Interviewer: Let's open on the starting design, an antibody Fv with a heavy and a light chain. Its target is the Bacteriocin-protection, YdeI or OmpD-Associated protein from Paenibacillus, possibly just one domain of it. The target sequence is: MDYDSFKIDSVIEQRLQEERQVYENFLAFPVLYKRVRIDTIQSNKNQLEVFKSRLDKFIINTKENKMYGQWHDHGRLLDYQ
The starting design is: VH: EVQLVESGGGLVQPGGSLRLSCAASGFLILLFSIHWVRQAPGKGLEWVGWIRAQDDKTDYADSVKGRFTISADTSKNTAYLQMNSLRAEDTAVYYCARRELSGLYWGQGTLVTVSS VL: DIQMTQSPSSLSASVGDRVTITCRASQDISIFFAWYQQKPGKAPKLLIYSATSLQSGVPSRFSGSGSGTDFTLTISSLQPEDFATYYCQQSSSTPFTFGQGTKVEIK

Structure prediction before any mutation:
Amino acid sequence: MDYDSFKIDSVIEQRLQEERQVYENFLAFPVLYKRVRIDTIQSNKNQLEVFKSRLDKFIINTKENKMYGQWHDHGRLLDYQ
Amino acid sequence: EVQLVESGGGLVQPGGSLRLSCAASGFLILLFSIHWVRQAPGKGLEWVGWIRAQDDKTDYADSVKGRFTISADTSKNTAYLQMNSLRAEDTAVYYCARRELSGLYWGQGTLVTVSS
Amino acid sequence: DIQMTQSPSSLSASVGDRVTITCRASQDISIFFAWYQQKPGKAPKLLIYSATSLQSGVPSRFSGSGSGTDFTLTISSLQPEDFATYYCQQSSSTPFTFGQGTKVEIK
């Protein structure tokens, strides 16, 4: 993966900024977690129902300041901080 | 191309009702929030309310609560502003807008005139 | 509700001038802030979002600065098409609120 090329889909970015609490919690999460979650959402943007469901889950958990799912990669992405 | 086109404005008597439409193209309203903002002639901008089409969450300015209702029909990619118990002070150009991060991307507006 | 206070309410300037408009929020709104330009008979146009980010298609002579409570729009070299009314807006919490506007007129 190109270490400087990760980009957030504009729909995801819009949703993250809709509520101040969500955005502030998102900014505080580990970079690796955010990249894993966002990639699983935006890799499915052509499957609208899957995209919406994953985005809604990410927003709800982010609002609650909770991380979920498997996101560790044995340190591979941590080297990009 | 992202567009928002308001329609349904016109002349209405005090106490009357009117429904405005906000037809969106170039994006899915299911994935965004839609806001209504109005501007009385020669005056500043006043936020009216919003809807999040994902879960139909809404909120309204105090000046319109109980009289105005915002809804969305995602199958038609259209949001609506139902205005009831209209008053002279509701006379304004009504804009719909999609939230663009911290700001708004606006339609062209539709004029509502509440007068005898 | 969060009050937004713009200054000045109006100003006169010449083509080529540097113009500065300020906006103050009654409480901290972080970067949940935008600037709009509005010409007579037209819808507002987004200039600056997230306090400092230039909207696509907006000329680079426009810039925004600030965070928290104090925000500034700067036009580095005023052009004939920039004579308009400018509004600030907070989106930190509902109801979204706007400044009263700043009318920029030709001198």
How does it sit on the target?

Designer: No placement of the starting design can be trusted, so I can't say which residues touch what. Everything here, structures and outcomes alike, is computed: a model's interface score supplies the predictions, and no laboratory measurement stands behind them. I number residues sequentially along each chain, with H: for heavy and L: for light.

Interviewer: Assume H:L30P, L:F32L and L:S50L are introduced together. Is binding to the target predicted to drop?

Designer: Yes, it's predicted to drop, so all three mutations are set aside. They fall in the first heavy-chain loop and the first and second light-chain loops. Proline stiffens the backbone, L:F32L gives up an aromatic ring, and L:S50L swaps a small polar side chain for a greasy one. Neither version has a reliable pose, so the contacts can't explain the result or say which mutation matters.

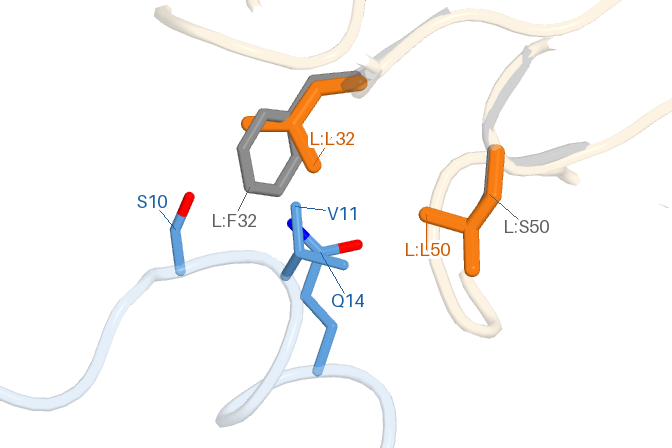
Close-up of L:F32L and L:S50L, old side chains gray and new ones orange, with target Ser10, Val11 and Gln14 in blue; the old binder is laid onto the new pose. Here and below, any dashes link polar atoms that lie close in one sampled model; the discussion ignores those that don't recur across predictions.

Interviewer: What is the expected affinity change for the L:I31R variant?

Designer: A decrease, and the starting design stays the working design. In the first light-chain loop, a greasy isoleucine becomes a long, positively charged arginine. The new charge may be poorly placed, but that is only an inference: there is no dependable pose before or after.

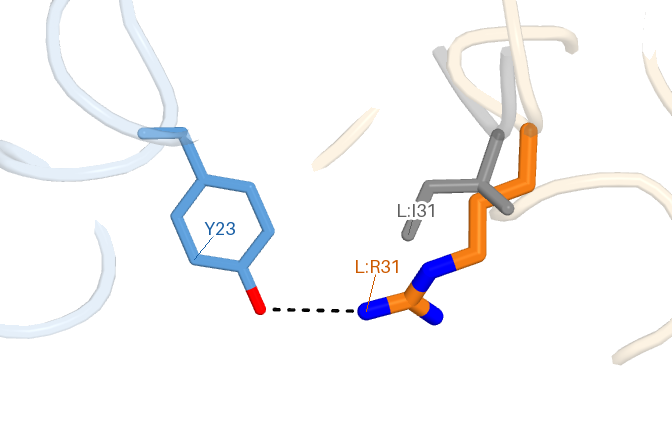
Close-up of L:I31R with target Tyr23.

Interviewer: Relative to the working design, would L:S92D be expected to raise or lower binding to the target?

Designer: Neither; it would likely leave binding about where it is, and the mutation isn't kept. L:Ser92 is in the third light-chain loop, and its own contacts can't be read yet. The replacement, L:Asp92, forms a salt bridge with target Arg20. Opposite charges suit each other, yet the prediction shows no net benefit, perhaps because the salt bridge is offset by something lost elsewhere.

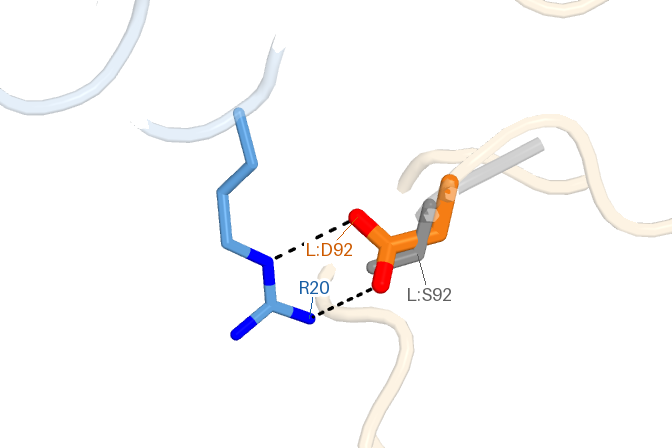
Close-up of L:S92D with target Arg20.

Interviewer: Could you give me your verdict on H:L31Y: a help, a hindrance, or neither for binding the target?

Designer: A hindrance, by the model's prediction, so H:Leu31 stays. This mutation trades a compact, greasy side chain in the first heavy-chain loop for a larger aromatic one with a polar hydroxyl. The extra size or polarity may not suit the spot, but with no trustworthy pose on either side, the contacts can't confirm that.

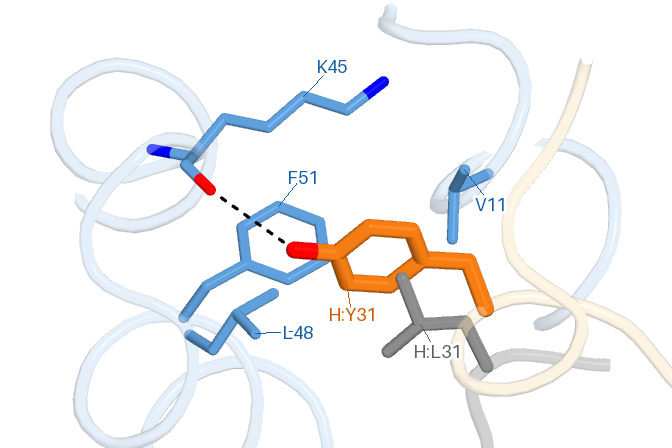
Close-up of H:L31Y with target Val11, Lys45, Leu48 and Phe51.

Interviewer: Characterise the effect of H:D55E on binding to the target.

Designer: Favourable: binding is predicted to improve, and H:Glu55 joins the working design. The position is in the second heavy-chain loop. H:Asp55 has no readable contacts, whereas H:Glu55 packs against target Arg15 and forms a salt bridge with it. It also sits near target Glu19, a like charge that should count against it. Glutamate carries the same charge as aspartate on a longer side chain, and that added reach probably helps it engage the arginine.

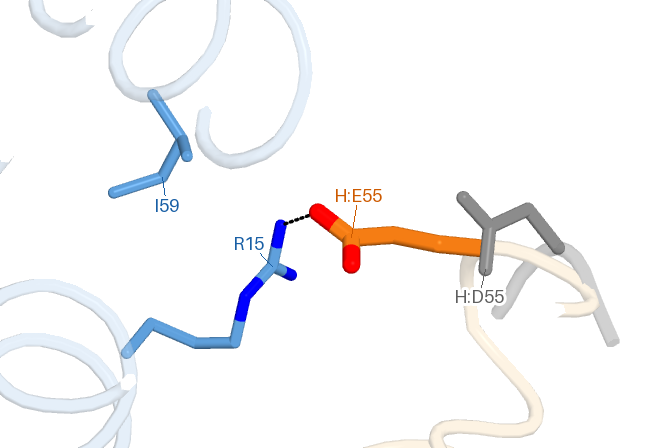
Close-up of H:D55E with target Arg15 and Ile59.

Interviewer: Now the third heavy-chain loop. Assume H:E100H is introduced. Is binding to the target predicted to drop?

Designer: No, it's predicted to rise, and H:His100 is carried forward. The contacts don't show why. Both the old glutamate and the new histidine make only marginal contact with target Gln14. The mutation does remove a negative charge, which may matter on a target surface that has several acidic residues, but no specific contact demonstrates it.

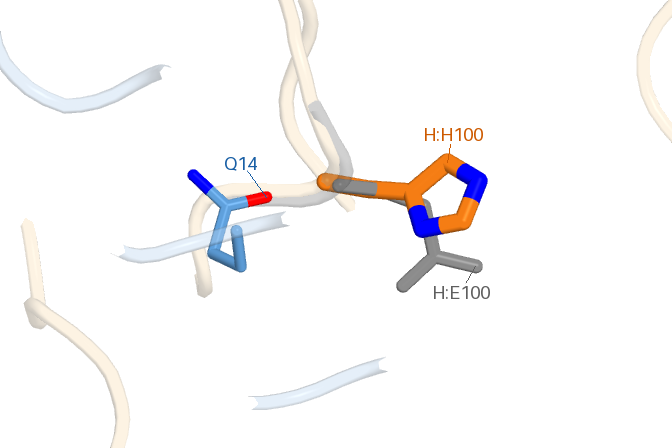
Close-up of H:E100H with target Gln14.

Interviewer: What is the expected affinity change for a variant carrying H:E55R, H:L101M and L:S92Y?

Designer: A large decrease, so none of the three is kept. In the working design, H:Glu55 holds its salt bridge with target Arg15, H:Leu101 packs on target Glu13 and makes a backbone hydrogen bond to target Gln14, and L:Ser92 hydrogen-bonds to target Arg20. The variant has no reliable pose in which to look for replacements. H:E55R would set a positive charge where the partner is already positive, a likely contributor, though the round can't separate it from the other two.

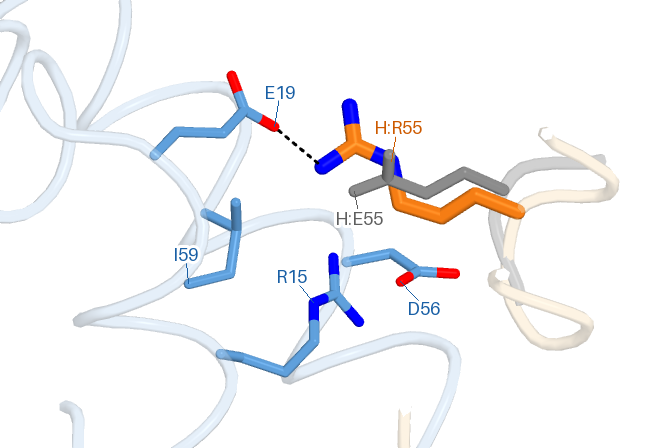
Close-up of H:E55R with target Arg15, Glu19, Asp56 and Ile59.

Interviewer: Relative to the working design, would H:L30E, H:F32W and L:F32W together be expected to raise or lower binding to the target?

Designer: Raise it, most likely, and all three mutations are carried forward. H:Leu30 packs on target Lys52; H:Glu30 forms a salt bridge with that lysine instead, despite lying near the like-charged target Glu49. H:Trp32 keeps the phenylalanine's packing on target Val11 and Gln14 and adds Ser10. L:Phe32 packs on target Gln17, Arg20 and Tyr23, while L:Trp32 keeps the last two and hydrogen-bonds to the backbone of Gln17. Elsewhere, H:Leu31 now packs on target Phe51 and Lys52, although H:Arg99 loses a hydrogen bond to the backbone of Gln17. Added charge pairing and aromatic surface plausibly help, but the gain belongs to the set.

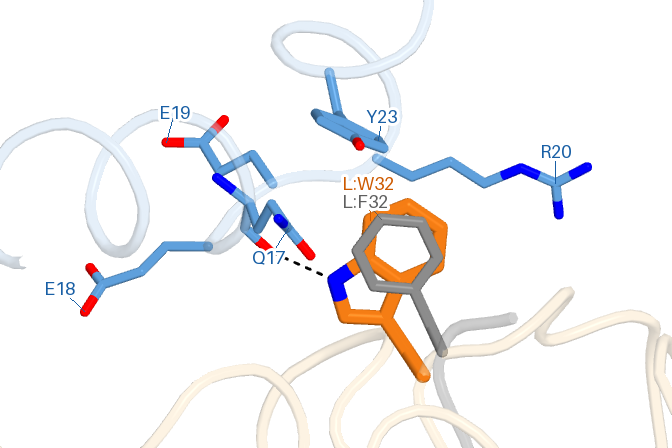
Close-up of L:F32W with target Gln17, Glu18, Glu19, Arg20 and Tyr23.

Interviewer: Take one of those back, then. Could you give me your verdict on L:W32F: a help, a hindrance, or neither?

Designer: Neither, really: predicted binding stays about level, and L:Trp32 remains. The phenylalanine gives up the tryptophan's hydrogen bond but packs on target Gln17, Arg20 and Tyr23. H:Arg99 also gains a salt bridge with target Glu18 and hydrogen bonds to the backbones of Gln17 and Glu18, while H:Leu101 loses its packing on Gln17. Either aromatic ring seems to serve here, which suggests that the previous gain owes little to the light-chain tryptophan.

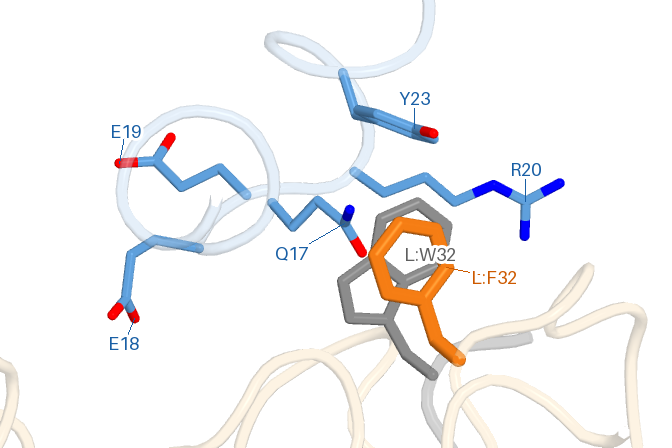
Close-up of L:W32F with target Gln17, Glu18, Glu19, Arg20 and Tyr23.

Interviewer: Characterise the effect of H:L101T on binding to the target.

Designer: Unfavourable: binding is predicted to suffer, and H:Leu101 stays. In the third heavy-chain loop, that leucine packs on target Glu13 and Gln17 and makes a backbone hydrogen bond to target Gln14. Threonine keeps the backbone bond but loses the packing. It is smaller and more polar, so lost greasy contact is the likely reason.

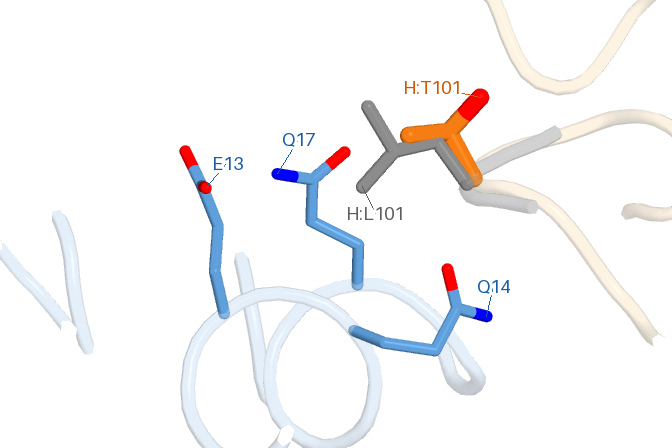
Close-up of H:L101T with target Glu13, Gln14 and Gln17.

Interviewer: Same position, different side chain: assume H:L101F is introduced. Is binding to the target predicted to drop?

Designer: No, it's predicted to stay about level, and the working design is unchanged. H:Phe101 retains both the packing on target Glu13 and Gln17 and the backbone hydrogen bond to Gln14. Nearby, H:Arg99 and L:Trp32 each gain a hydrogen bond to the backbone of target Glu18, without a predicted benefit overall. A large greasy side chain appears to be enough here, whether or not it is aromatic.

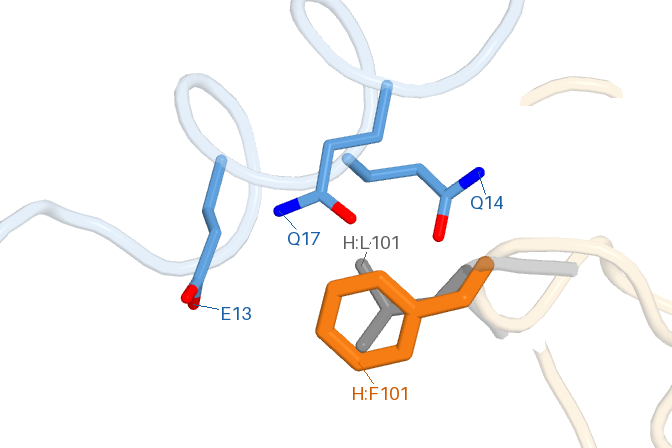
Close-up of H:L101F with target Glu13, Gln14 and Gln17.

Interviewer: What is the expected affinity change when H:R52P, H:L101I and L:D28T come together?

Designer: A decrease, and all three are dropped. H:Arg52 packs on target Arg15, despite the like charge, and forms a salt bridge with target Glu18; H:Pro52 has no steady contact. H:Ile101 only grazes Gln17 and loses the leucine's backbone hydrogen bond. L:Asp28 has a salt bridge with target Arg20, where L:Thr28 makes only slight contact. Two lost charge pairs and poorer packing fit the prediction, but their shares can't be divided.

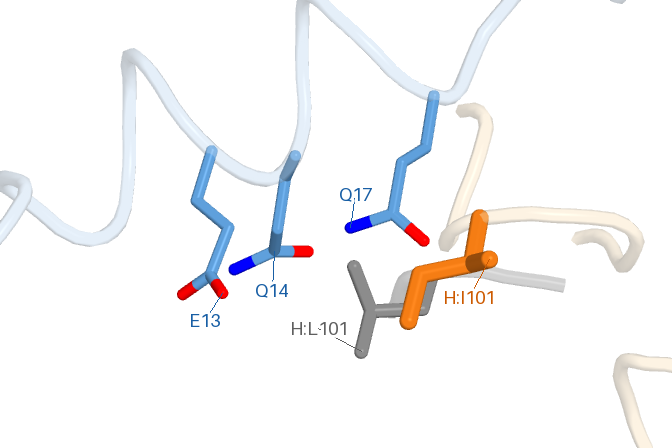
Close-up of H:L101I with target Glu13, Gln14 and Gln17.

Interviewer: Relative to the working design, would H:E30L, H:Q54S and L:W32F be expected to raise or lower binding?

Designer: Lower it, most likely, so the working design stands. H:Leu30 packs on target Leu48 and Lys52 but gives up the glutamate's salt bridge with Lys52. H:Gln54, in the second heavy-chain loop, packs on Lys52, hydrogen-bonds to its backbone and also hydrogen-bonds to target Asp56. H:Ser54 keeps the packing and makes a backbone hydrogen bond to Lys52, but loses Asp56. Since L:W32F alone is predicted to be neutral, the loss more likely comes from the two heavy-chain mutations, which this round doesn't separate.

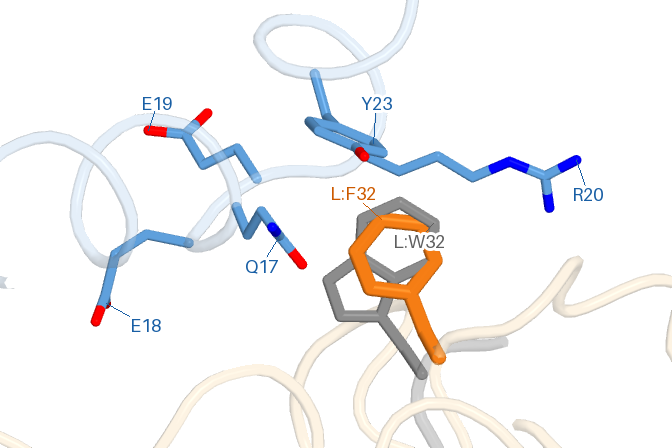
Close-up of L:W32F with target Gln17, Glu18, Glu19, Arg20 and Tyr23.

Interviewer: Could you give me your verdict on H:R99Y: a help, a hindrance, or neither?

Designer: A hindrance, and a large one by prediction; H:Arg99 stays. Both side chains pack on target Gln14 and Glu18, so a list of neighbours hardly explains the result. What tyrosine lacks is arginine's positive charge, which should suit a site beside an acidic glutamate. That is the likeliest reason, though the size of the predicted loss remains partly unexplained.

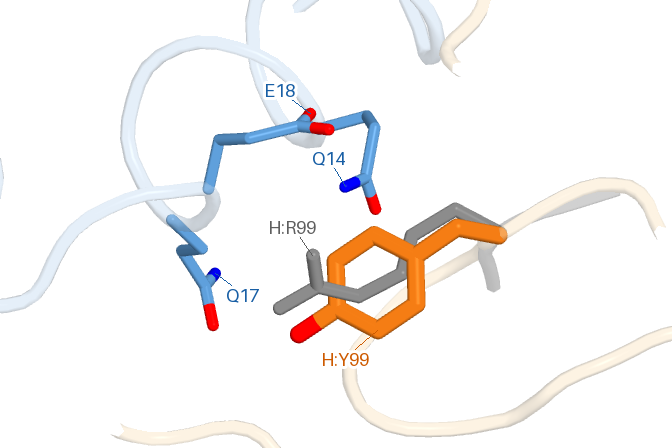
Close-up of H:R99Y with target Gln14, Gln17 and Glu18.

Interviewer: Characterise the effect of H:L28I, H:R52Y and H:Q54E together.

Designer: Unfavourable: predicted binding suffers, and none is adopted. H:Leu28 packs on target Leu48, while H:Ile28 has no steady contact. H:Tyr52 packs on and hydrogen-bonds to target Arg15 but loses the arginine's salt bridge with Glu18. H:Glu54 still packs on Lys52, yet it loses both of the glutamine's hydrogen bonds and puts a negative charge near negative Asp56. That repulsion and the lost salt bridge may both contribute.

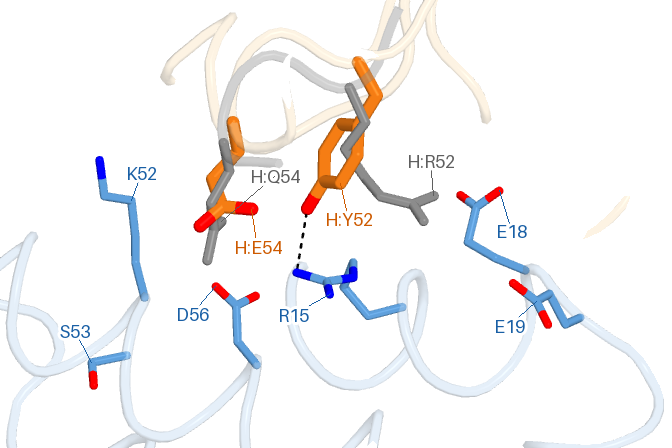
Close-up of H:Q54E and H:R52Y with target Arg15, Glu18, Glu19, Lys52, Ser53 and Asp56.

Interviewer: Assume H:L31Q, H:R52Q and L:D28L are introduced. Is binding to the target predicted to drop?

Designer: Yes, predicted to drop by a wide margin, and all three are rejected. H:Leu31 packs on target Val11, Leu48, Phe51 and Lys52, a largely greasy patch that polar glutamine should suit less well. H:R52Q and L:D28L remove the charges that pair with target Glu18 and Arg20. The variant has no dependable pose, so the individual effects remain unresolved.

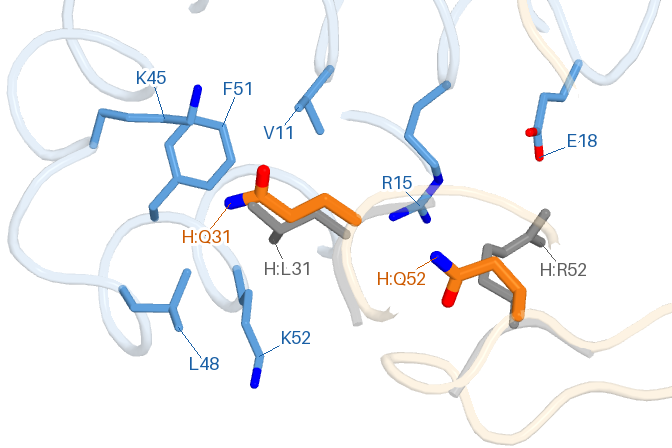
Close-up of H:L31Q and H:R52Q, the variant laid onto the earlier design's pose, with target Val11, Arg15, Glu18, Lys45, Leu48, Phe51 and Lys52.

Interviewer: And what is the expected affinity change for H:Q54E, L:D28R and L:W32K combined?

Designer: A large decrease, so the working design is again unchanged. H:Q54E brings a negative charge towards target Asp56, L:D28R reverses the charge that pairs with target Arg20, and L:W32K replaces an aromatic ring packed on Arg20 and Tyr23 with another positive charge. Charge repulsion is a reasonable inference, but there is no reliable pose to test it, and the three can't be told apart.

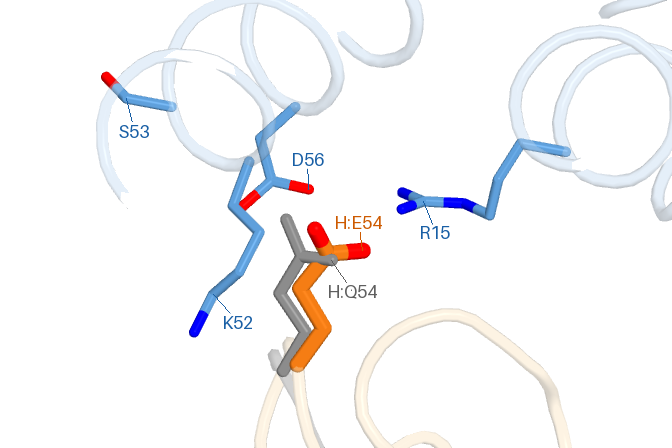
Close-up of H:Q54E, the variant laid onto the earlier design's pose, with target Arg15, Lys52, Ser53 and Asp56.

Interviewer: So which design finishes on top?

Designer: The one carrying H:L30E, H:F32W, H:D55E, H:E100H and L:F32W. It is predicted to bind far better than the start, and its modelled interface is confident. Whether it really binds is unknown.
The final design is: VH: EVQLVESGGGLVQPGGSLRLSCAASGFLIELWSIHWVRQAPGKGLEWVGWIRAQEDKTDYADSVKGRFTISADTSKNTAYLQMNSLRAEDTAVYYCARRHLSGLYWGQGTLVTVSS VL: DIQMTQSPSSLSASVGDRVTITCRASQDISIWFAWYQQKPGKAPKLLIYSATSLQSGVPSRFSGSGSGTDFTLTISSLQPEDFATYYCQQSSSTPFTFGQGTKVEIK

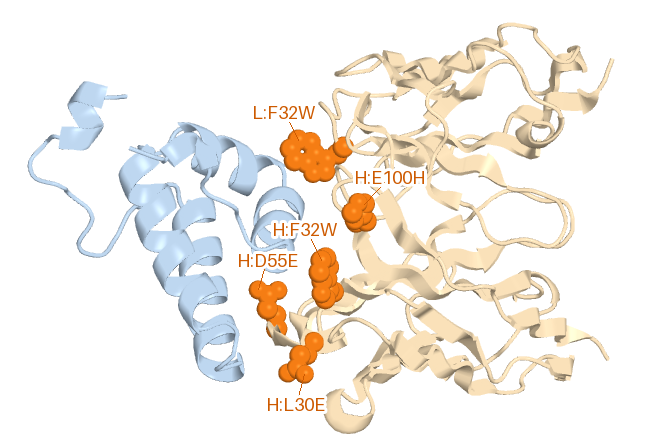
The whole final complex, target pale blue and binder pale orange, with the side chains that differ from the start as orange spheres.

Interviewer: What does this target want from a binder?

Designer: The predictions favor matching a mostly helical surface where charged residues surround greasy patches. At H:55, they favor glutamate, which pairs with target Arg15. H:99 wants arginine beside Glu18; tyrosine alone is predicted to cost a great deal. H:101 wants a large greasy side chain: leucine and phenylalanine rank about equally, and threonine falls behind. H:31 favors leucine over tyrosine, and glutamine appears only in a losing set.

Other lessons are less certain, because the mutations came in groups. H:Glu30 opposite target Lys52, H:Trp32 over Val11 and Gln14, H:Arg52 with Glu18, H:Gln54 by Lys52 and Asp56, and L:Asp28 with Arg20 all look worth keeping. L:32 seems to want an aromatic ring, with phenylalanine and tryptophan about equal. L:92 tolerates aspartate without gaining from it, and the benefit of H:His100 has no clear contact behind it.

What to avoid is a charge facing its own kind without a compensating partner, or a small or polar side chain where a greasy one packs. And a new contact is no guarantee: several appear here without any predicted gain.